# A nanobody against radial spoke head 14 homolog

A glutamate on one helix of radial spoke head 14 homolog, from a percomorph fish, is ringed by CDR2 side chains of the starting nanobody, three of which hydrogen-bond to it. Alongside, CDR3 lies across neighbouring helical surface. All structures and binding outcomes here are computed, and none has been measured.

Target: PEHPQNQREDSYLILMDPNRAPVAFGRRAVPQLFEQLQVQDPAHKVRALTSLCDLVHDPERLYQTVTGGFLEQLQVQLQDEDDAVRSKTCELLHLVMNHSIGR

Starting nanobody: QVQLQESGGGTVQPGGSLKLSCSAAPEDTEILRGMGWFRQAPGQEREFVAGIYLKTGSTYYADSVKGRFTISRDNAMNAVYLQMNSVKAEDTAVYYCAALRLYLVISRPKNYAYWGQGTQVTVSS

Here is the predicted structure of the unmutated complex.
């Protein structure tokens, strides 16, 4: 039997946007989303990329993405077989490059 | 180039336990995304055993070892370990440590940029 402290996972999922992947706390947020691009189906990959697009509006997360070596990683995703994955990857690259030009 | 050093191989009786270690230089941890163990018996193709994505700690196992082997990471030493329990004769092989430079499917040997030299594990009565 479960503890009475409401260990229901559905409560957290109800608060989540279905078009986004859940985002881990702290510095694992970006790596976890990139990991999902390797093990999830295309719909889940698009959600992960959408969450990444949200995160890179934050200067610290943009910096983590650029300096953490994830730009080369995005080139892998540009070769994904799924059109929506490729399209969202292009959107993410556009966001990152708009803030990284001139470095 | 990243160099990986395995240790811990040897002879073990069926049902016994053995722990393999693999380490990379501390300065290489920022470029590595995952590490894995593969094995190859004579006349066989190299097969995936276990892998871990280093930043998240997520672990993955081949069905043949699930429940018996555990992969883990020691952040202080920049090392990964393979704890092999309840070993069987079929586990006899050269075990290779390997590392990913990019986030790629962890079970695919061709995705790994860096490989150790291998360590022999022999399960015998």

Numbering runs sequentially along each chain, without an antibody scheme. Changes are always in the binder, and each design is compared with the template, the best design up to that point.

## The CDR3 tyrosine and the Glu35 rim

We begin with L102W/Y103F. Leu102 rests on target Glu72 and Gln73, while Tyr103 packs against target Pro31, Phe34, Gln38, Phe70 and Gln73, its backbone hydrogen-bonding to both glutamines. Predicted binding falls sharply, and no reliable pose emerges. Either the added bulk or the missing hydroxyl could be responsible.

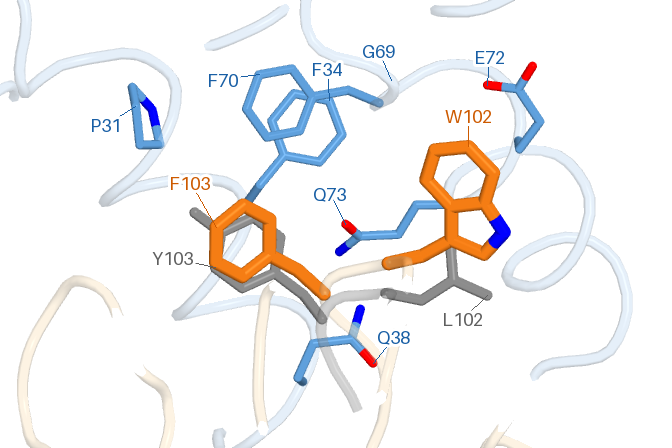
L102W/Y103F near target Phe34, Glu72 and Gln73, with old side chains gray, new ones orange and target residues blue. Only one of the repeated predictions is pictured each time, with dashes for its possible hydrogen bonds; the text follows the consensus of the predictions, so the two can differ.

Y60W/Y103F pairs the same phenylalanine with a change at Tyr60, which hydrogen-bonds to target Glu35 and touches Val39. It greatly weakens modelled binding and leaves the placement uncertain. Two hydroxyls go at once, so we cannot apportion the loss.

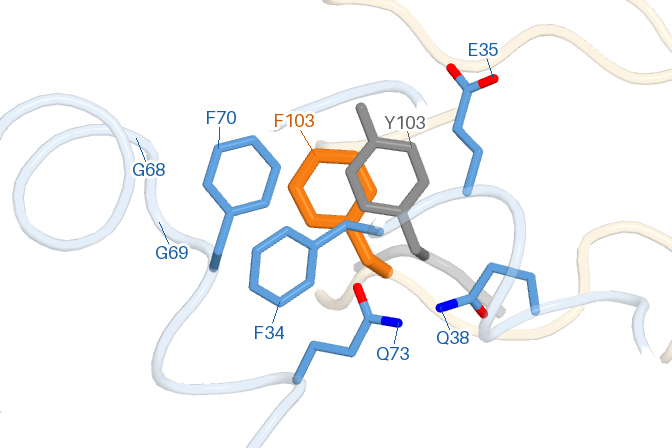
Y103F beside target Phe34, Gln38 and Phe70.

T56V/Y103E alters Tyr103 along with Thr56, which contacts target Gln32 and hydrogen-bonds to Glu35. Its computed binding is judged far worse, with no dependable pose. Valine cannot donate that bond, and glutamate probably suits the phenylalanines around Tyr103 poorly.

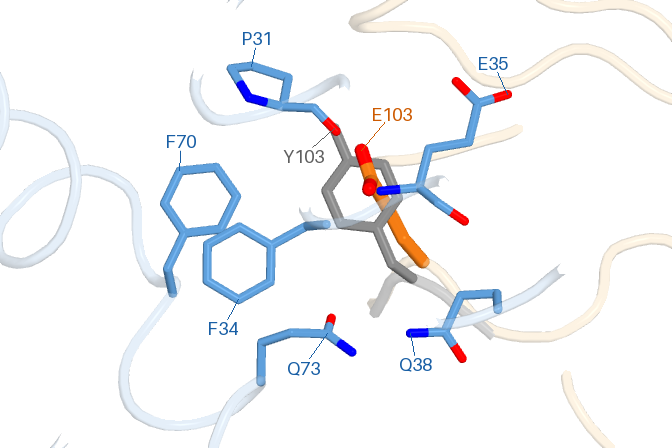
Y103E laid onto the template's pose, near target Phe34, Glu35 and Phe70.

T56K/S58K replaces two hydroxyls that bond to target Glu35. Bearing these lysines, the binder is predicted to bind much less strongly, and the model cannot place it confidently. Opposite charge evidently isn't enough, perhaps because long, flexible chains cannot reproduce short hydrogen bonds.

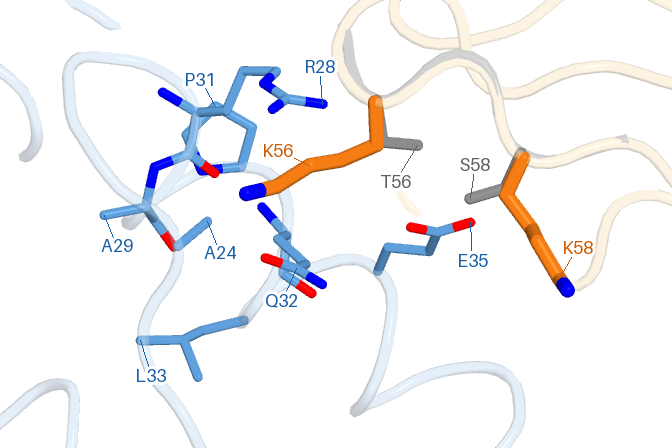
T56K/S58K laid onto the template's pose, near target Gln32 and Glu35.

## Around Val76 and Gly68

L104F enlarges a leucine that packs on target Val76. It likely disfavors complex formation. The ring still meets Val76, and binder Arg33 gains a bond to the target's Gly69 backbone. However, Tyr60 leaves target Val39, and Tyr103 loses both Pro31 and its backbone bond to Gln38, suggesting that the ring shifts the binder.

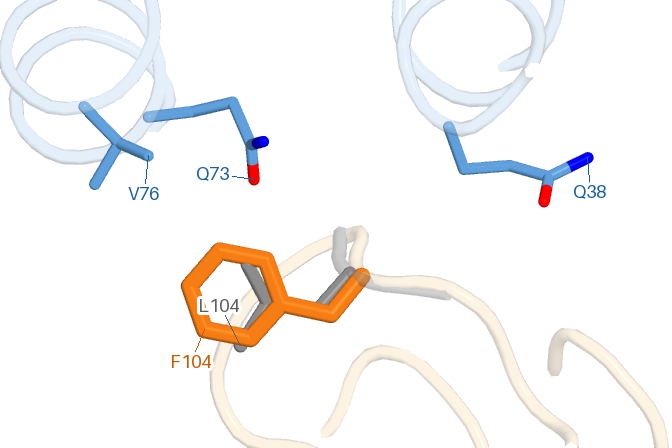
L104F beside target Gln38, Gln73 and Val76.

Y53F/L104F additionally removes the hydroxyl of Tyr53, which lies on target Glu35. Predicted recognition is poorer than the template's. Phe53 reaches target Gln38 as well as Glu35, but the contacts lost with L104F alone are lost again.

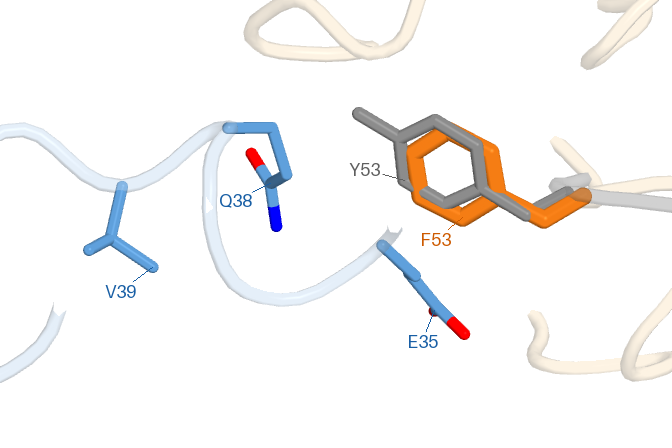
Y53F beside target Glu35, Gln38 and Val39.

Y53W/L102I changes that tyrosine on target Glu35 and the leucine on Glu72 and Gln73. Binding is expected to decrease. Trp53 adds target Gln38, Ile102 adds Val76, and the backbone of binder Val105 bonds to Gln38. Yet the same Tyr60 and Tyr103 contacts disappear, which may outweigh those gains.

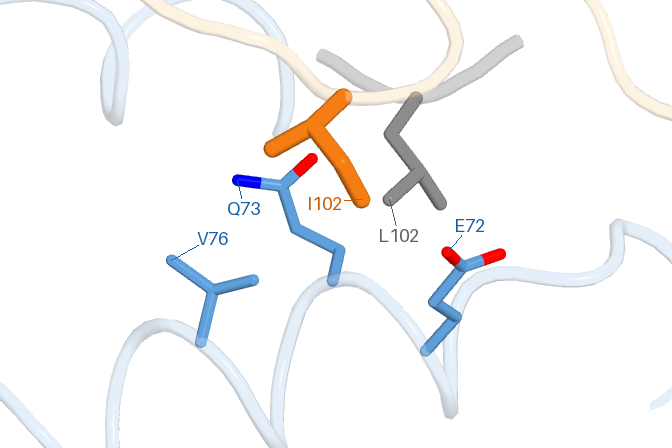
L102I beside target Glu72, Gln73 and Val76.

R33A shortens the CDR1 arginine that hydrogen-bonds to the backbone of target Gly68. It severely weakens predicted binding, and no convincing pose remains. The arginine may help hold this arrangement together, by that bond or by supporting nearby loops.

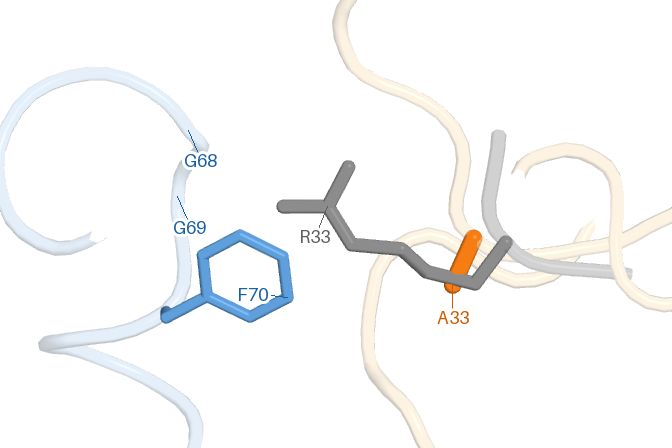
R33A near target Gly68, Gly69 and Phe70.

## Along the helix from Arg28 to Gln38

Y60K/Y103L replaces the tyrosine on target Glu35 and Val39 and the one against Phe34 and Phe70. Computed binding is judged far worse, without a trustworthy pose. Losing two rings probably sacrifices packing, though their contributions cannot be separated.

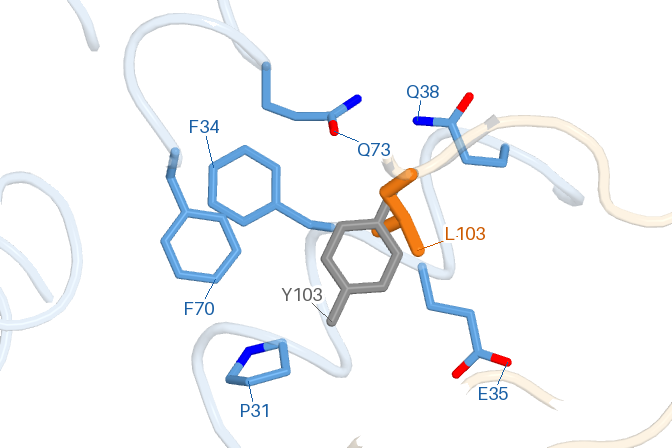
Y103L laid onto the template's pose, near target Phe34, Gln38 and Phe70.

Y53T/V105Q changes Tyr53, on target Glu35, and Val105, which only grazes Gln38. With this pair, the binder is predicted to bind more strongly, and it becomes the template. Thr53 hydrogen-bonds to target Glu35, and Gln105 packs on Gln40. The backbones of binder Lys55 and Thr56 now bond to Glu35, while Ser58 and Tyr60 give up their bonds and Tyr103 leaves target Pro31. A smaller residue at 53 may let the loop close around the carboxylate, but neither change is tested alone.

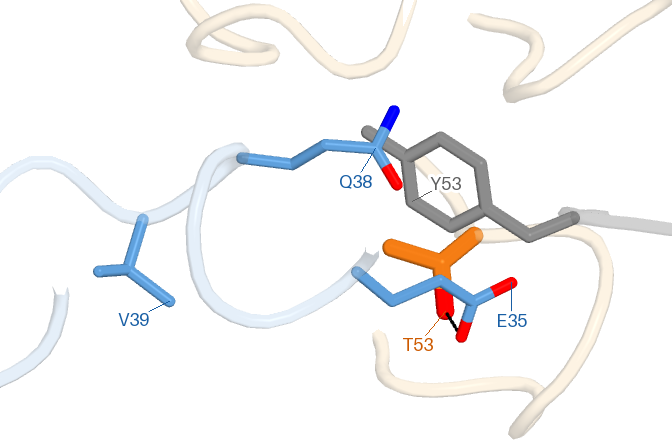
Y53T beside target Glu35, Gln38 and Val39.

K55F replaces a lysine that packs on target Pro31 and Glu35 and bonds to Glu35 through its backbone. It likely favors complex formation and is carried forward. Phenylalanine keeps those contacts and adds target Arg28 and Gln32. The ring plausibly covers this surface better, while removing a positive charge near Arg28.

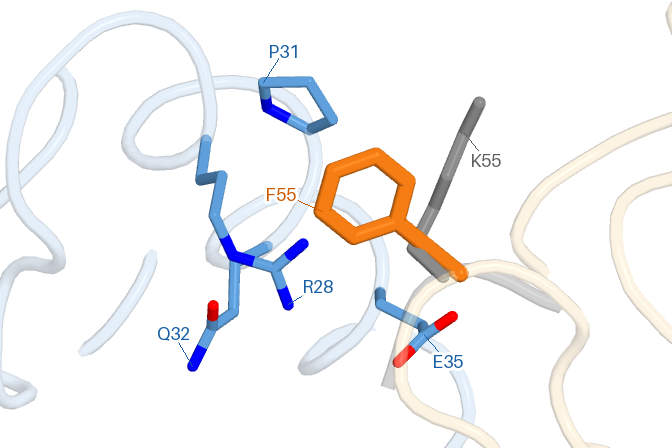
K55F beside target Arg28, Pro31, Gln32 and Glu35.

## Gln38 and the adjoining loop

In L104S/I106T, the outgoing Leu104 lightly brushes target Leu37, Gln38, Gln73, Val76 and Gln77, and Ile106 makes a backbone-to-backbone bond with Gln38. Modelled recognition is much poorer, with no secure pose. Two smaller, polar side chains may deprive CDR3 of hydrophobic support.

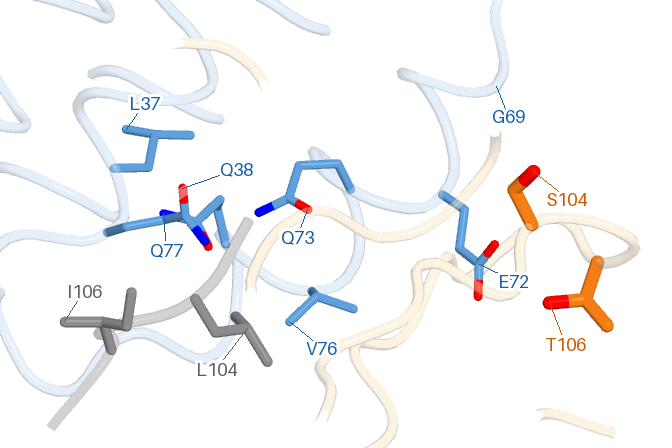
L104S/I106T laid onto the template's pose, near target Leu37, Gln38 and Val76.

R33G revisits Arg33, whose contact in this template is a backbone bond to target Gln38. Binding is expected to decrease. Glycine retains that bond, but binder Ile106 loses its own to Gln38. Together with R33A, this suggests a supporting role for the arginine side chain.

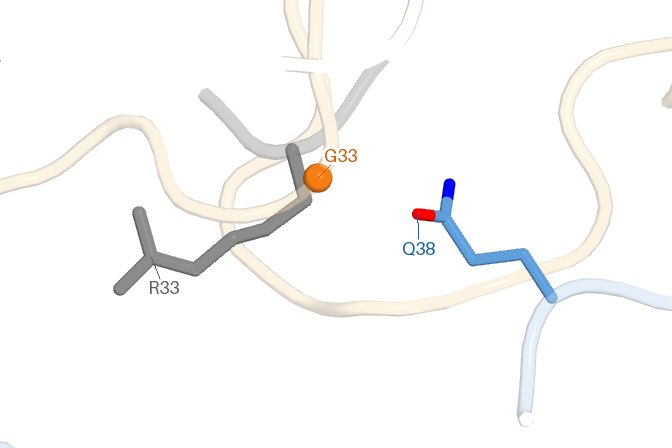
R33G beside target Gln38.

Q105D puts a charge in place of the glutamine on target Gln40. It leaves predicted binding about unchanged, and the template keeps Gln105. Aspartate touches both Val39 and Gln40, so this edge seems to accept either polar residue.

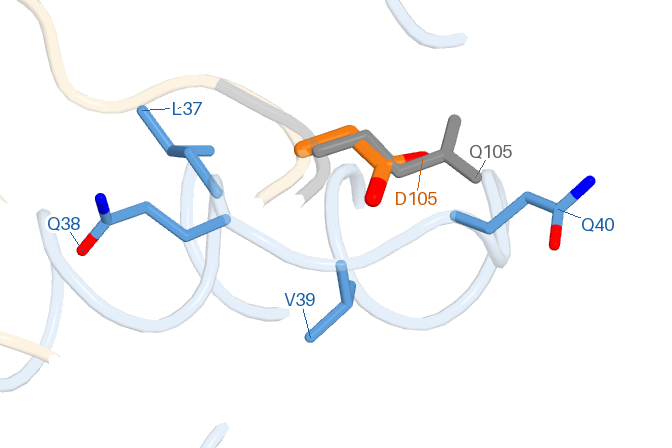
Q105D beside target Val39 and Gln40.

## The Glu72 face and the centre of CDR3

T53G/L102Y removes the threonine bonded to target Glu35 and enlarges the leucine on Glu72, Gln73 and Val76. Its computed binding is judged better, making it the template. Tyr102 keeps that packing and hydrogen-bonds to Glu72, while binder Arg101 loses its salt bridge there. Gly53 scarcely meets the target, but the binder's Leu54 backbone now bonds to Glu35 and Leu100 packs on Gln38. Extra room in CDR2 and the new hydroxyl could each help.

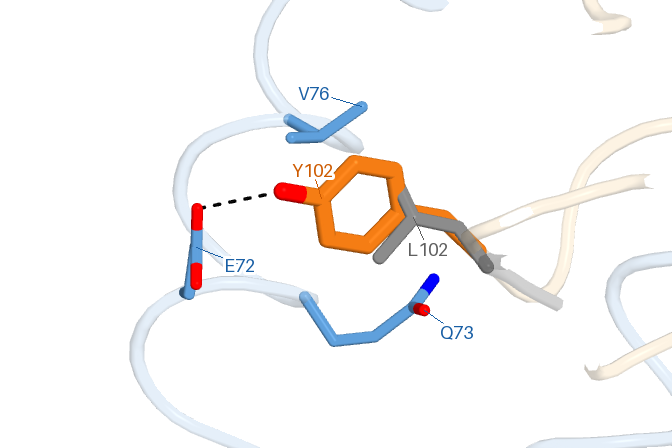
L102Y beside target Glu72, Gln73 and Val76.

Y103F alone takes the hydroxyl from a tyrosine now packed on target Phe34, Glu35, Gln38, Phe70 and Gln73, with a backbone bond to Gln73. So changed, the binder is predicted to bind less strongly. Phenylalanine preserves all these contacts, so they don't explain the loss. Elsewhere, binder Phe55 trades target Arg28 and Gln32 for packing on Glu35, Tyr60 leaves Val39, and Arg101 regains Glu72, hinting at a small repositioning.

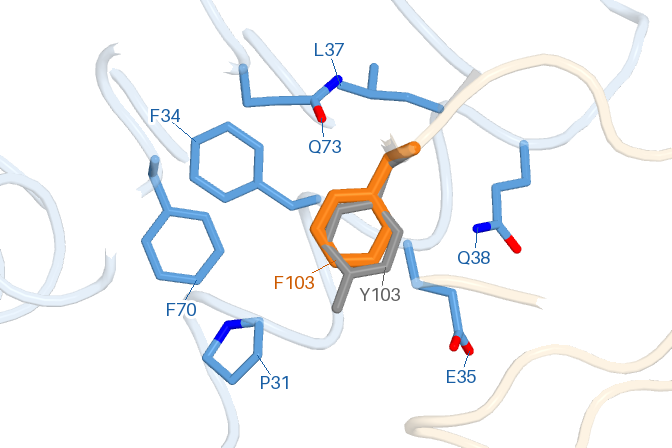
Y103F beside target Phe34, Glu35, Gln38, Phe70 and Gln73.

I106H replaces the isoleucine that packs on target Gln38 and pairs with its backbone. It likely disfavors complex formation, by a wide margin. Histidine still touches Gln38 but loses the backbone bond. Binder Leu100 also leaves Gln38 and Tyr60 leaves Val39, although Arg101 recovers its salt bridge to target Glu72. Isoleucine's branched, nonpolar shape may hold this backbone in register.

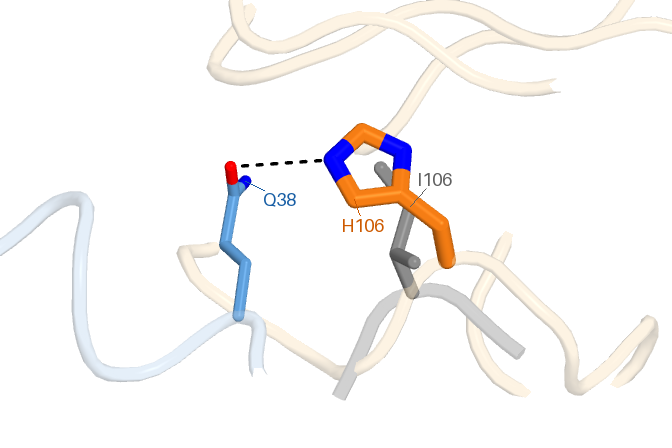
I106H beside target Gln38.

## The whole interface

The best design carries Y53G/K55F/L102Y/V105Q relative to the start. Its predicted binding is far better, and its interface is modelled with confidence.

Best design: QVQLQESGGGTVQPGGSLKLSCSAAPEDTEILRGMGWFRQAPGQEREFVAGIGLFTGSTYYADSVKGRFTISRDNAMNAVYLQMNSVKAEDTAVYYCAALRYYLQISRPKNYAYWGQGTQVTVSS

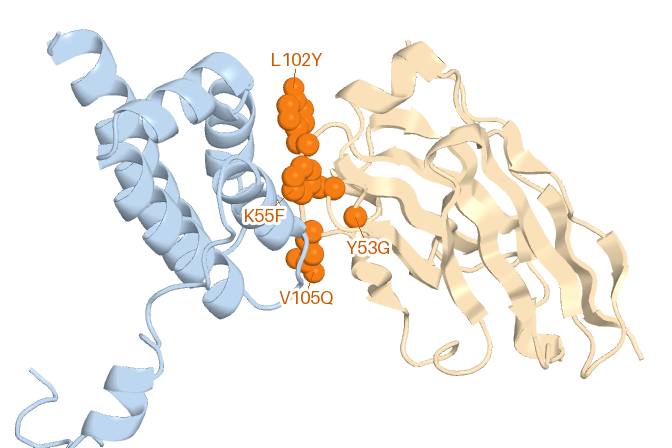
The final complex, with the target pale blue, the binder pale orange and side chains that differ from the start as orange spheres.

The predictions favor holding target Glu35 with the binder's backbone at 54 to 56 and the Thr56 hydroxyl. A small residue at 53 accompanies that arrangement, though it was only tested in pairs. Phenylalanine at 55 covers target Arg28, Pro31 and Gln32, and Tyr60 rests on Val39.

In CDR3, they favor tyrosine at 103 against target Phe34 and Phe70, tyrosine at 102 toward Glu72, leucine at 104 on Val76, and isoleucine at 106 pairing with Gln38. Position 105 accepts glutamine or aspartate. Binder Arg108 and Lys110 form salt bridges with target Glu81, but their importance is untested.

The modelled outcomes argue against shortening Arg33, replacing Tyr103, putting lysines at both 56 and 58, using phenylalanine at 104 or histidine at 106, and making 104 and 106 small and polar together.